# Editing a nanobody against a clostridial pterin diphosphokinase

The surface this nanobody covers is made largely of helices and loops, with a cluster of charged side chains beside a patch of nonpolar and small polar ones. It belongs to 2-amino-4-hydroxy-6-hydroxymethyldihydropteridine diphosphokinase from Clostridia, an enzyme of folate synthesis.

Target sequence: MSKSYLGLGTNIGDRIRYINEALKILNSNPNINITKKSKLYETKAWGYKEQADFLNMCIEIETSLNPYELLNACQGVEKDLNRERKIRWGPRTIDVDILFFNDIILQEENLEIPHPRIKERAFVLIPLIDLNDKLKIDNISINEYLKSLTTEEREEVKEFIGNEKSI

Starting nanobody sequence: QVQLQESGGGLVQPGGSLRLSCAASGTLASIKLVGWYRQAPGKERELVASIFSNGNTLYAESVEGRFTISRDNVKNTLYLQMNSLKPEDTAMYYCRDSSGRSWGQGTQVTVSS

Backbone model:
Amino acid sequence: MSKSYLGLGTNIGDRIRYINEALKILNSNPNINITKKSKLYETKAWGYKEQADFLNMCIEIETSLNPYELLNACQGVEKDLNRERKIRWGPRTIDVDILFFNDIILQEENLEIPHPRIKERAFVLIPLIDLNDKLKIDNISINEYLKSLTTEEREEVKEFIGNEKSI
Amino acid sequence: QVQLQESGGGLVQPGGSLRLSCAASGTLASIKLVGWYRQAPGKERELVASIFSNGNTLYAESVEGRFTISRDNVKNTLYLQMNSLKPEDTAMYYCRDSSGRSWGQGTQVTVSS
């Protein structure tokens, strides 16, 4: 059994419903066992337009899948939840990313582990810390990466308060 | 696609100083996190220092207080100032952005008594 960390994010439509559906699909896979869930976080869309704010969370899983099989499972969730729209271009309903897979380092064209943008994204670092504050990239703790971001970047990420619809 | 090229390596005595340069082919300011890595023969690659576009820096414990990373966004150049060099600093040095791009040729630093 391998330990992995996944990032889930959405900024369109019924965001909580999409996250709940993604978790349900992942948990229905006999080769995936969700062991921990972070809090849910909301990050402001600082663009000029009326972009919806992002909802993000991370999960810890145990899996018998190898990294490519897990990638296929994550992509399958994305396809299932995005298939209702026949839009050839536009934002996805939900993203499901592999952040870590055991202690491996993988640098392939279609899969990079640890995910290359963890180090610069507060909306990934903060929920990851909920799950395991001992995680490191390049032998630097994820807490150190978070502290290296600006105060503004850290403060954009706020715990989502909607407790009648617990994840 | 910003390409990065290392230079400034050489042979230096223990206690000496050396400055490495990393020239960017495009706009260095567009890279949120960039840094120096090193690899000695038969050893794993390790991070030496990183610098964010906001100017914040991170250092490996083994070099903190001796090495200084900096970037010049006007000249599109990343620097590593290495002071108080030790034989343990002998390695091939690489600069790299956070995107996990392929490794370049690197620049050799050799510290020998």
């Amino acid at each position: 059994m391998s330990k992995s960390y996944l990032g889930l994010g959405t900024n369109i439509g019924d965001r909580i419903r999409y996250i709940n559906e993604a978790l349900k699909i992942l948990n229905s896979n006999p080769n995936i066992n969700i062991t921990k869930k972070s809090k849910l976080y909301e990050t402001k869309a600082w663009g000029y337009k009326e972009q919806a704010d992002f909802l993000n969370m991370c999960i810890e899983i145990e899996t018998s899948l190898n990294p490519y099989e897990l990638l296929n499972a994550c992509q399958g969730v994305e396809k299932d939840l995005n298939r209702e729209r026949k839009i050839r271009w536009g934002p996805r309903t939900i993203d499901v990313d592999i952040l870590f897979f055991n202690d491996i380092i993988l640098q392939e064209e279609n899969l990079e582990i640890p995910h290359p943008r963890i180090k610069e994204r507060a909306f990934v670092l903060i929920p990851l810390i909920d799950l395991n504050d001992k995680l490191k990239i390049d032998n630097i703790s994820i807490n150190e990466y978070l502290k290296s971001l600006t105060t503004e970047e850290r403060e954009e990420v706020k715990e989502f308060i909607g407790n009648e619809k617990s994840i | 696609q910003v390409q990065l090229q290392e230079s400034g390596g050489g042979l230096v005595q223990p206690g000496g100083s050396l400055r490495l340069s990393c020239a960017a082919s495009g706009t260095l300011a567009s890279i949120k996190l960039v840094g120096w890595y090193r690899q000695a023969p038969g050893k794993e690659r390790e991070l030496v220092a990183s610098i964010f576009s906001n100017g914040n820096t991170l250092y490996a414990e083994s070099v903190e207080g001796r090495f200084t990373i900096s970037r010049d966004n006007v000249k599109n150049t990343l620097y590593l100032q290495m002071n108080s060099l030790k034989p343990e600093d002998t390695a091939m040095y690489y600069c790299r952005d956070s995107s996990g791009r392929s490794w370049g040729q690197g620049t050799q630093v050799t510290v020998s008594s």

Numbering runs sequentially along each chain and follows no antibody scheme. At the start, the binder's CDR1 meets target Lys119, Glu120 and Glu153, its CDR2 covers target Ile140, Tyr145 and Ser148 through Thr150, and its framework touches target Asp138. All structures here are modeled, and every verdict on binding is a prediction drawn from them, with nothing measured. Each variant is built on, and compared with, the best design so far, called the reference.

## S99A

Binder Ser99 in CDR3, which only grazes target Pro116, becomes alanine. The edit is predicted to be advantageous and enters the reference. Ala99 rests against target Arg117, and binder Arg101 gains a salt bridge to target Glu112. A methyl group may suit the hydrocarbon stretch of the arginine better than a hydroxyl does.

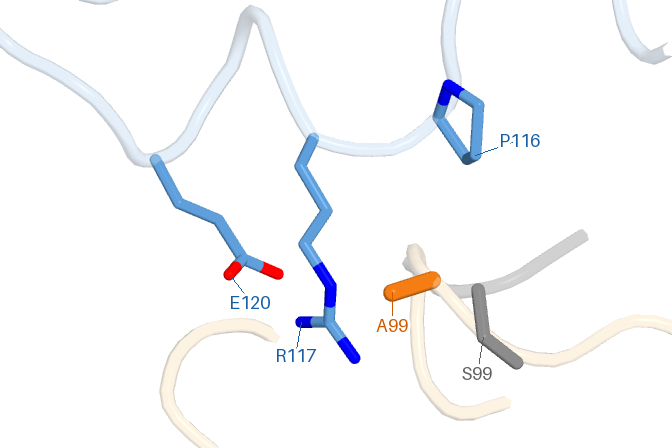
S99A with the old side chain in gray, the new in orange, and target Pro116, Arg117 and Glu120 in blue. Each close-up shows one of several predicted models, with close polar atoms joined by dashes; the text counts only contacts that most of the models share.

## T57A

Alanine replaces binder Thr57, a CDR2 residue with no lasting target contact. This is computed to be favorable, making S99A/T57A the reference. Ala57 does not engage the target either, and the salt bridge from binder Arg101 to target Glu112 disappears, so the contacts do not explain the gain.

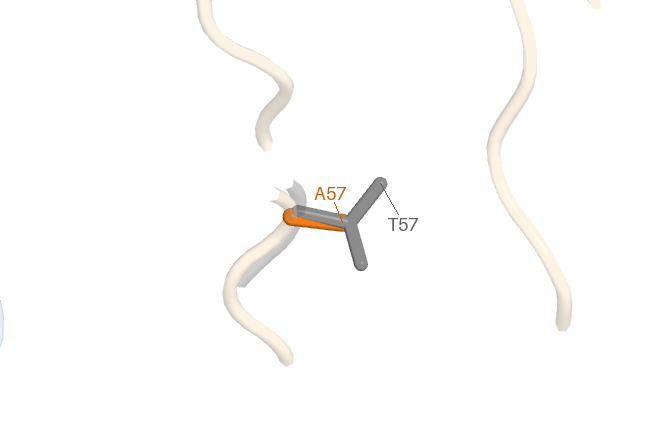
T57A, with no target residue near enough to draw.

## K32S

In CDR1, binder Lys32 lies against target Glu120, hydrogen-bonds to its backbone and forms a salt bridge with target Glu153. Shortening it to serine is predicted to be severely damaging. Ser32 hydrogen-bonds to Glu120, but the salt bridge is gone, as is a hydrogen bond from binder Ser98 to target Lys119. This acidic spot probably calls for lysine's reach and positive charge.

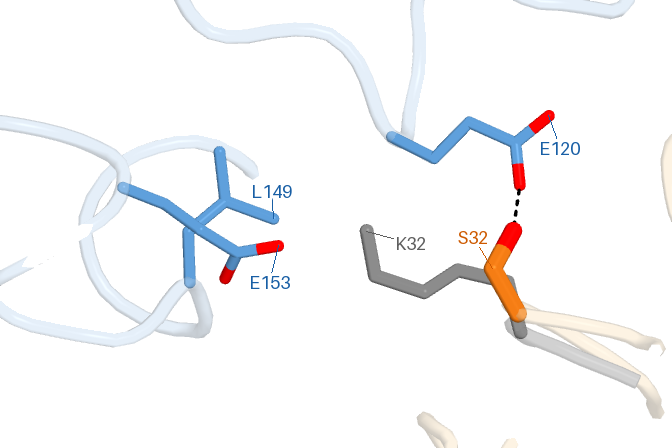
K32S beside target Glu120, Leu149 and Glu153.

## L58Y

Binder Leu58 in CDR2 sits against target Ile140 and Tyr145, and this variant makes it tyrosine. The result is computed to be strongly unfavorable. No reliable pose emerges, so new contacts cannot be read, though a rigid ring may be too bulky for the space leucine fills.

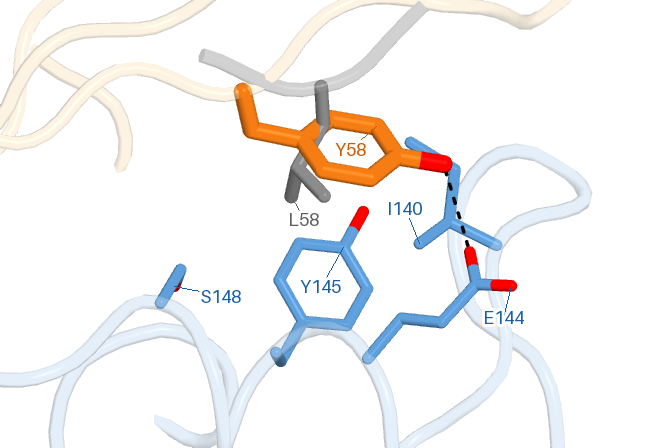
L58Y with target Ile140, Glu144, Tyr145 and Ser148.

## F52T

Threonine takes the place of binder Phe52, whose ring extends from CDR2 to target Glu120, Ser148 and Leu149. The swap is predicted to be highly damaging. The variant cannot be placed on the target with confidence, perhaps because a short, branched side chain leaves much of the ring's space empty.

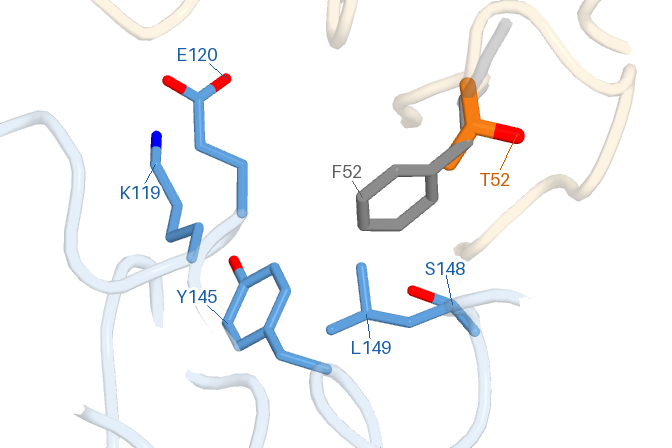
F52T among target Lys119, Glu120, Tyr145, Ser148 and Leu149.

## N56H

Binder Asn56 in CDR2 touches target Ser148 and hydrogen-bonds to its backbone. Histidine here is predicted to be tolerated, with no clear gain, so the reference keeps asparagine. His56 also touches Ser148 and hydrogen-bonds to it, which suggests that either polar side chain can do the job.

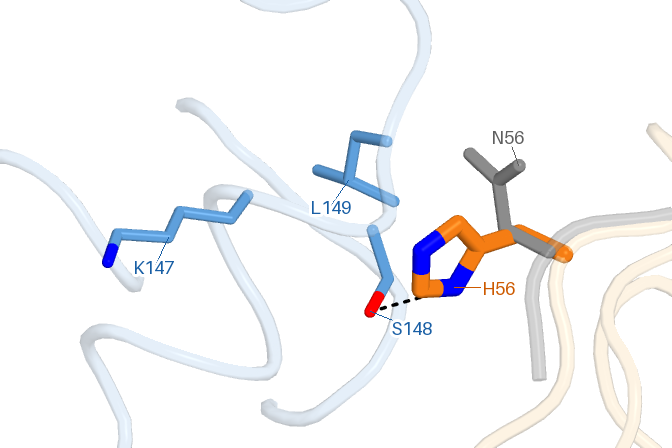
N56H next to target Lys147, Ser148 and Leu149.

## F52L

This variant puts leucine at binder position 52, where phenylalanine contacts target Glu120, Ser148 and Leu149. It is computed to be very unfavorable. Leu52 still meets Ser148 and Leu149 but no longer Glu120. Nonpolar character alone seems insufficient, and the breadth and flatness of a ring probably matter.

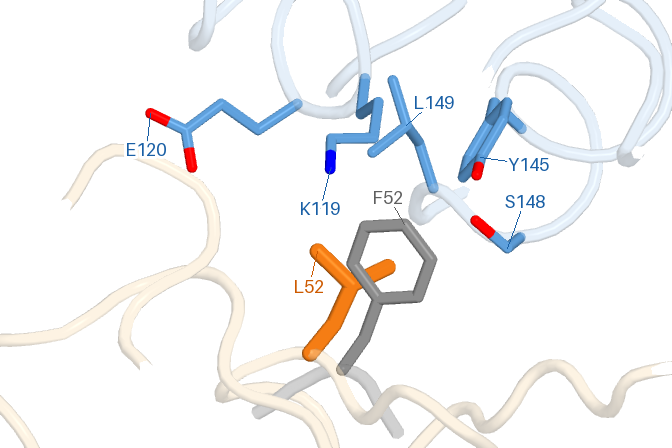
F52L with target Lys119, Glu120, Tyr145, Ser148 and Leu149.

## F52A

Cutting binder Phe52 back to alanine removes the ring that lies on target Glu120, Ser148 and Leu149. The edit is predicted to be severely damaging. It yields no trustworthy bound arrangement, plausibly because a methyl group cannot span these residues.

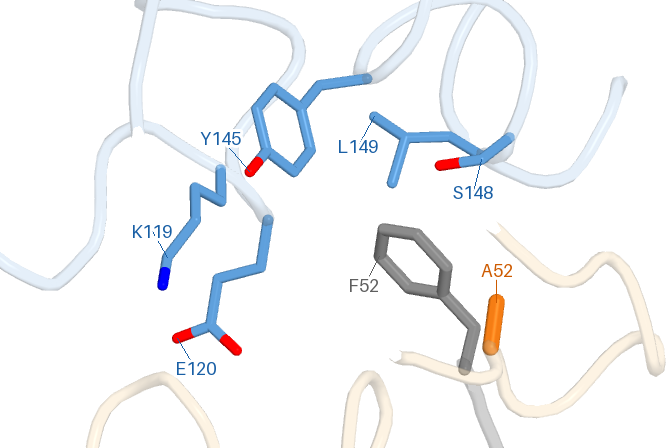
F52A facing target Lys119, Glu120, Tyr145, Ser148 and Leu149.

## K32H

Histidine replaces binder Lys32, the partner of target Glu120 and Glu153. The variant is computed to be unfavorable, though less so than serine. His32 stays against Glu120 without the backbone hydrogen bond, and its link to Glu153 is now a hydrogen bond instead of a salt bridge. Binder Arg101 regains its salt bridge to target Glu112, but this apparently cannot make up for a shorter, mostly neutral side chain between two glutamates.

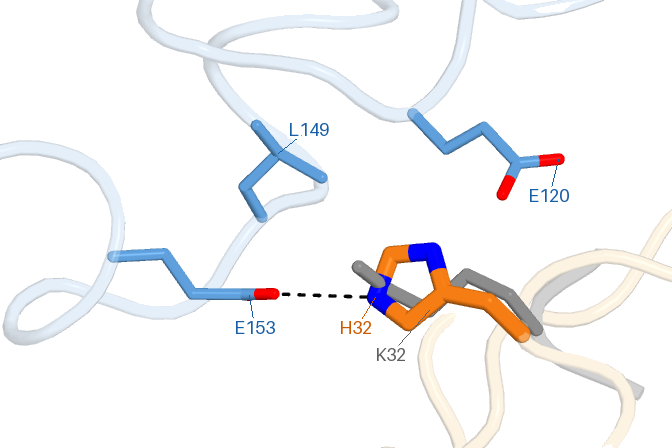
K32H near target Glu120, Leu149 and Glu153.

## G100S

Binder Gly100 in CDR3, in faint contact with target Glu112, becomes serine. This is predicted to be highly damaging. The variant's position on the target is uncertain, leaving no contacts to interpret. Glycine may allow a loop shape that serine strains.

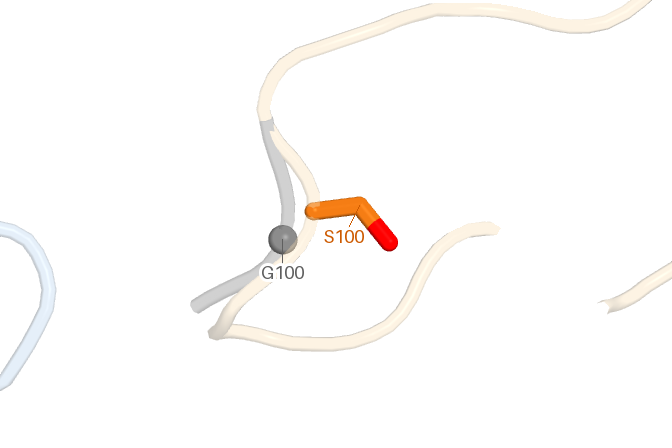
G100S laid onto the reference's pose, with no target residue close enough to show.

## N56G

Glycine at binder position 56 removes the asparagine side chain that hydrogen-bonds to the backbone of target Ser148. The change is computed to be strongly unfavorable. Gly56 keeps no stable contact with the target. Taken with the histidine variant, this points to a need for a side chain that holds Ser148, although added loop flexibility could also contribute.

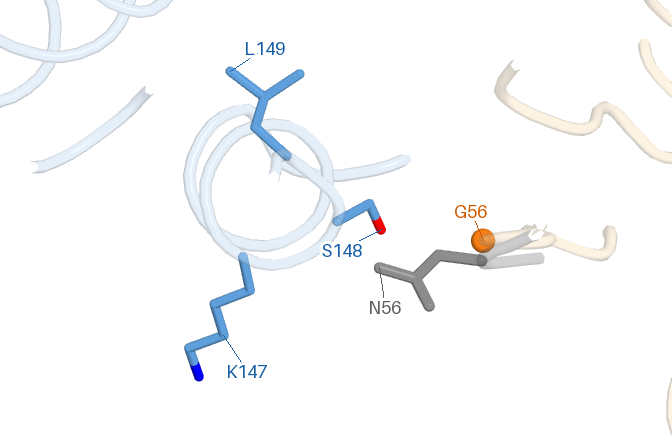
N56G alongside target Lys147, Ser148 and Leu149.

## F52E

Binder Phe52, set against target Glu120, Ser148 and Leu149, is exchanged for glutamate. That is predicted to be very damaging, and no dependable pose results. Besides losing the ring, the edit would bring a negative charge near Glu120 and the nonpolar Leu149, a likely mismatch with both.

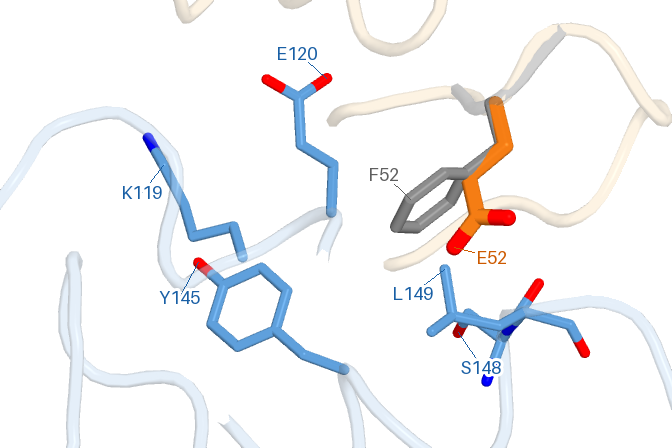
F52E overlaid on the reference's pose, with target Lys119, Glu120, Tyr145, Ser148 and Leu149.

## Y59K

Lysine replaces binder Tyr59, a CDR2 residue that just brushes target Ile140. The edit is computed to be roughly neutral and is not carried forward. Lys59 has no persistent target contact. Elsewhere, binder Arg101 pairs with target Glu112, binder Asp97 comes near the similarly charged target Glu120, and binder Ser98 loses its hydrogen bond to target Lys119. These shifts may cancel out.

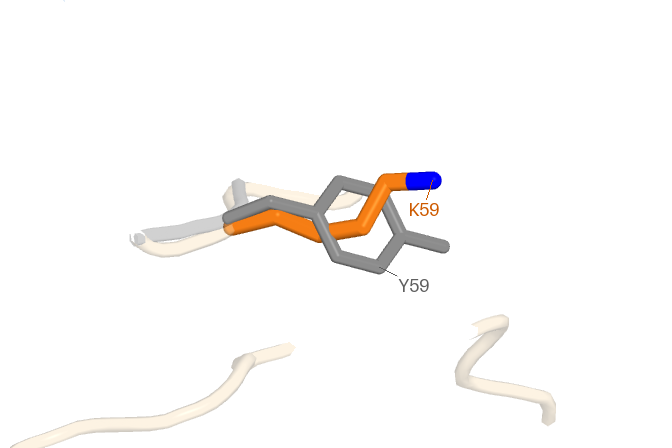
Y59K, with no target residue within drawing range.

## Y59A

Binder Tyr59, with its light touch on target Ile140, is trimmed to alanine. Losing the ring is predicted to be tolerated, and the reference stays as it is. Ala59 makes no regular contact with the target, so this side chain appears to matter little to the interface.

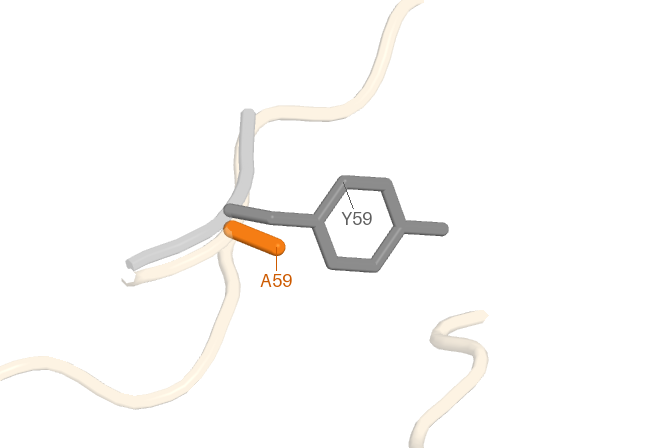
Y59A, where no target residue is near enough to appear.

## F52Y

Tyrosine adds a hydroxyl to the ring of binder Phe52, which contacts target Glu120, Ser148 and Leu149. The addition is predicted to be advantageous, and the reference becomes S99A/T57A/F52Y. Tyr52 stays against Ser148 and Leu149, gives up the Glu120 contact and hydrogen-bonds to the backbone of target Lys119.

Meanwhile, binder Lys32 loses its hydrogen bond to the Glu120 backbone, and binder Asp97 sits close to that glutamate's negative charge. Keeping the ring while adding a polar anchor probably outweighs these costs. Since both tyrosine and leucine lose the Glu120 contact, ring shape is a better explanation for this position's preferences than that contact is.

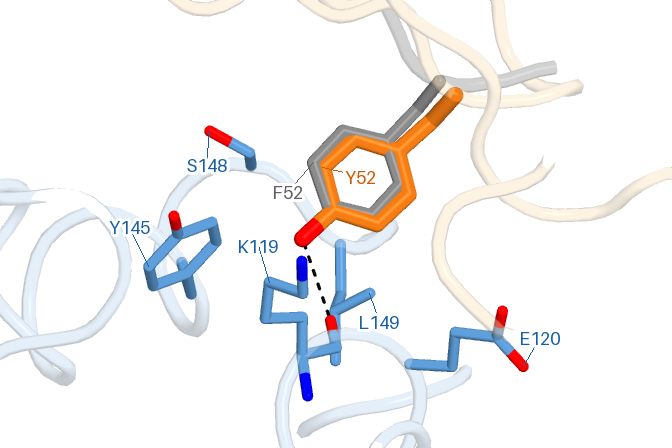
F52Y amid target Lys119, Glu120, Tyr145, Ser148 and Leu149.

## N56H with Tyr52 in place

Histidine again replaces binder Asn56, which still touches target Ser148 and bonds to its backbone. The edit is predicted to be tolerated here too, and is not adopted. His56 keeps both contact and a hydrogen bond with Ser148, likely the reason so little changes.

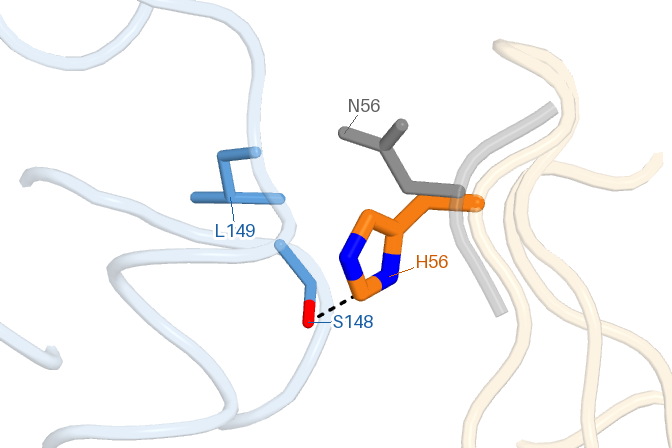
N56H with target Ser148 and Leu149.

## G100S with Tyr52 in place

Binder Gly100, still skimming target Glu112, becomes serine in the current reference. The variant is computed to be unfavorable, though less sharply than before. Ser100 makes the same marginal contact, and binder Tyr37 in the framework gains a hydrogen bond to target Asp138. These contacts do not account for the decline, and backbone strain remains a possible cause.

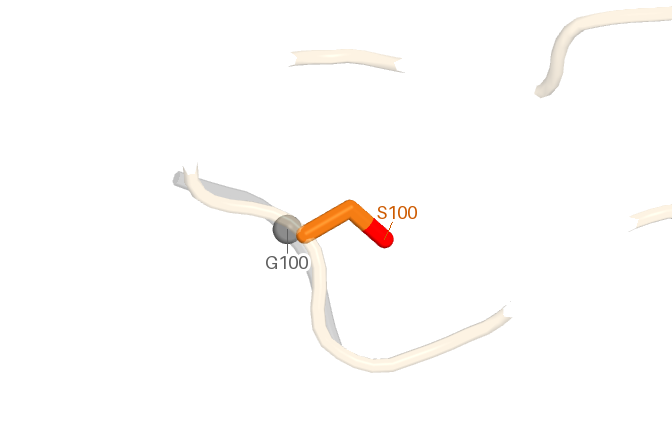
G100S, with no target residue close enough to include.

## L58F

Phenylalanine replaces binder Leu58, which now rests on target Tyr145 and Ser148. The substitution is predicted to be severely damaging. Phe58 touches both and also reaches target Ile140 and Glu144, while binder Asn56 no longer lies snugly against Ser148. Given the tyrosine result, a ring here probably crowds CDR2 out of its close fit, even as it touches more of the target.

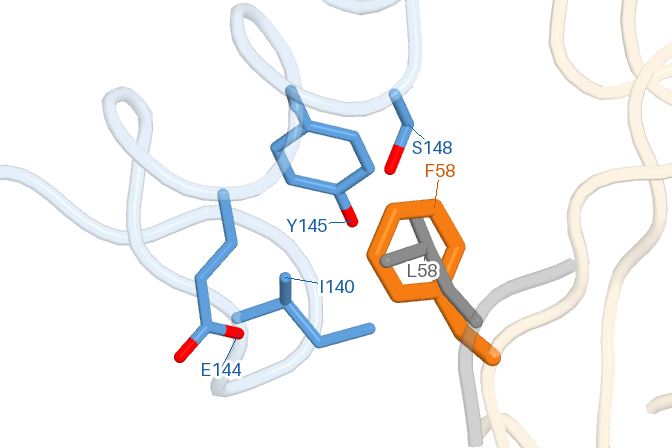
L58F beside target Ile140, Glu144, Tyr145 and Ser148.

## F52Y/T57A/S99A

The best design overall carries F52Y/T57A/S99A. It is computed to be far more favorable than the start, and its interface is modeled with confidence.

Final sequence: QVQLQESGGGLVQPGGSLRLSCAASGTLASIKLVGWYRQAPGKERELVASIYSNGNALYAESVEGRFTISRDNVKNTLYLQMNSLKPEDTAMYYCRDSAGRSWGQGTQVTVSS

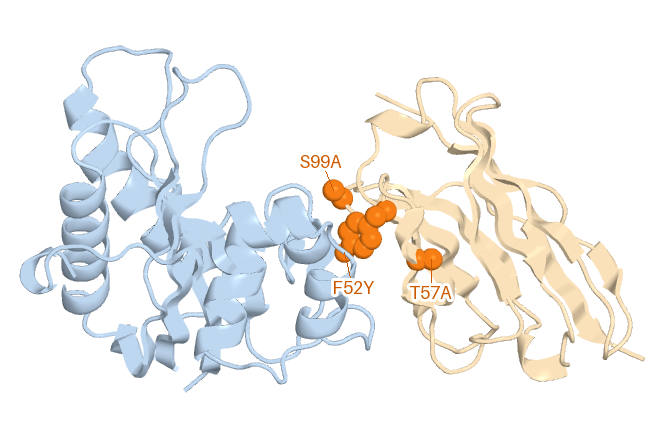
The whole complex, with the target in pale blue, the binder in pale orange and the F52Y/T57A/S99A side chains as orange spheres.

## What this target wants from a binder

The predictions favor a CDR2 fitted closely around target Ser148. Binder position 52 needs an aromatic ring, preferably a tyrosine that reaches the backbone of target Lys119. Binder position 56 needs a hydrogen-bonding side chain, either asparagine or histidine, and position 58 does best with leucine against target Tyr145. In CDR1, the preference is for a long, positive Lys32 between target Glu120 and Glu153.

In CDR3, the models favor alanine at 99, against target Arg117, and glycine at 100. Binder Asn54, Arg96 and Ser98 also make polar contacts, with target Ser148, Glu112 and Lys119 respectively, but no variant tests them. Binder positions 57 and 59 make little or no contact, with alanine favored at the first and tolerated at the second.

The predictions argue against small, aliphatic or acidic residues at binder position 52, aromatic rings at 58, shorter neutral side chains at 32, glycine at 56 and serine at 100.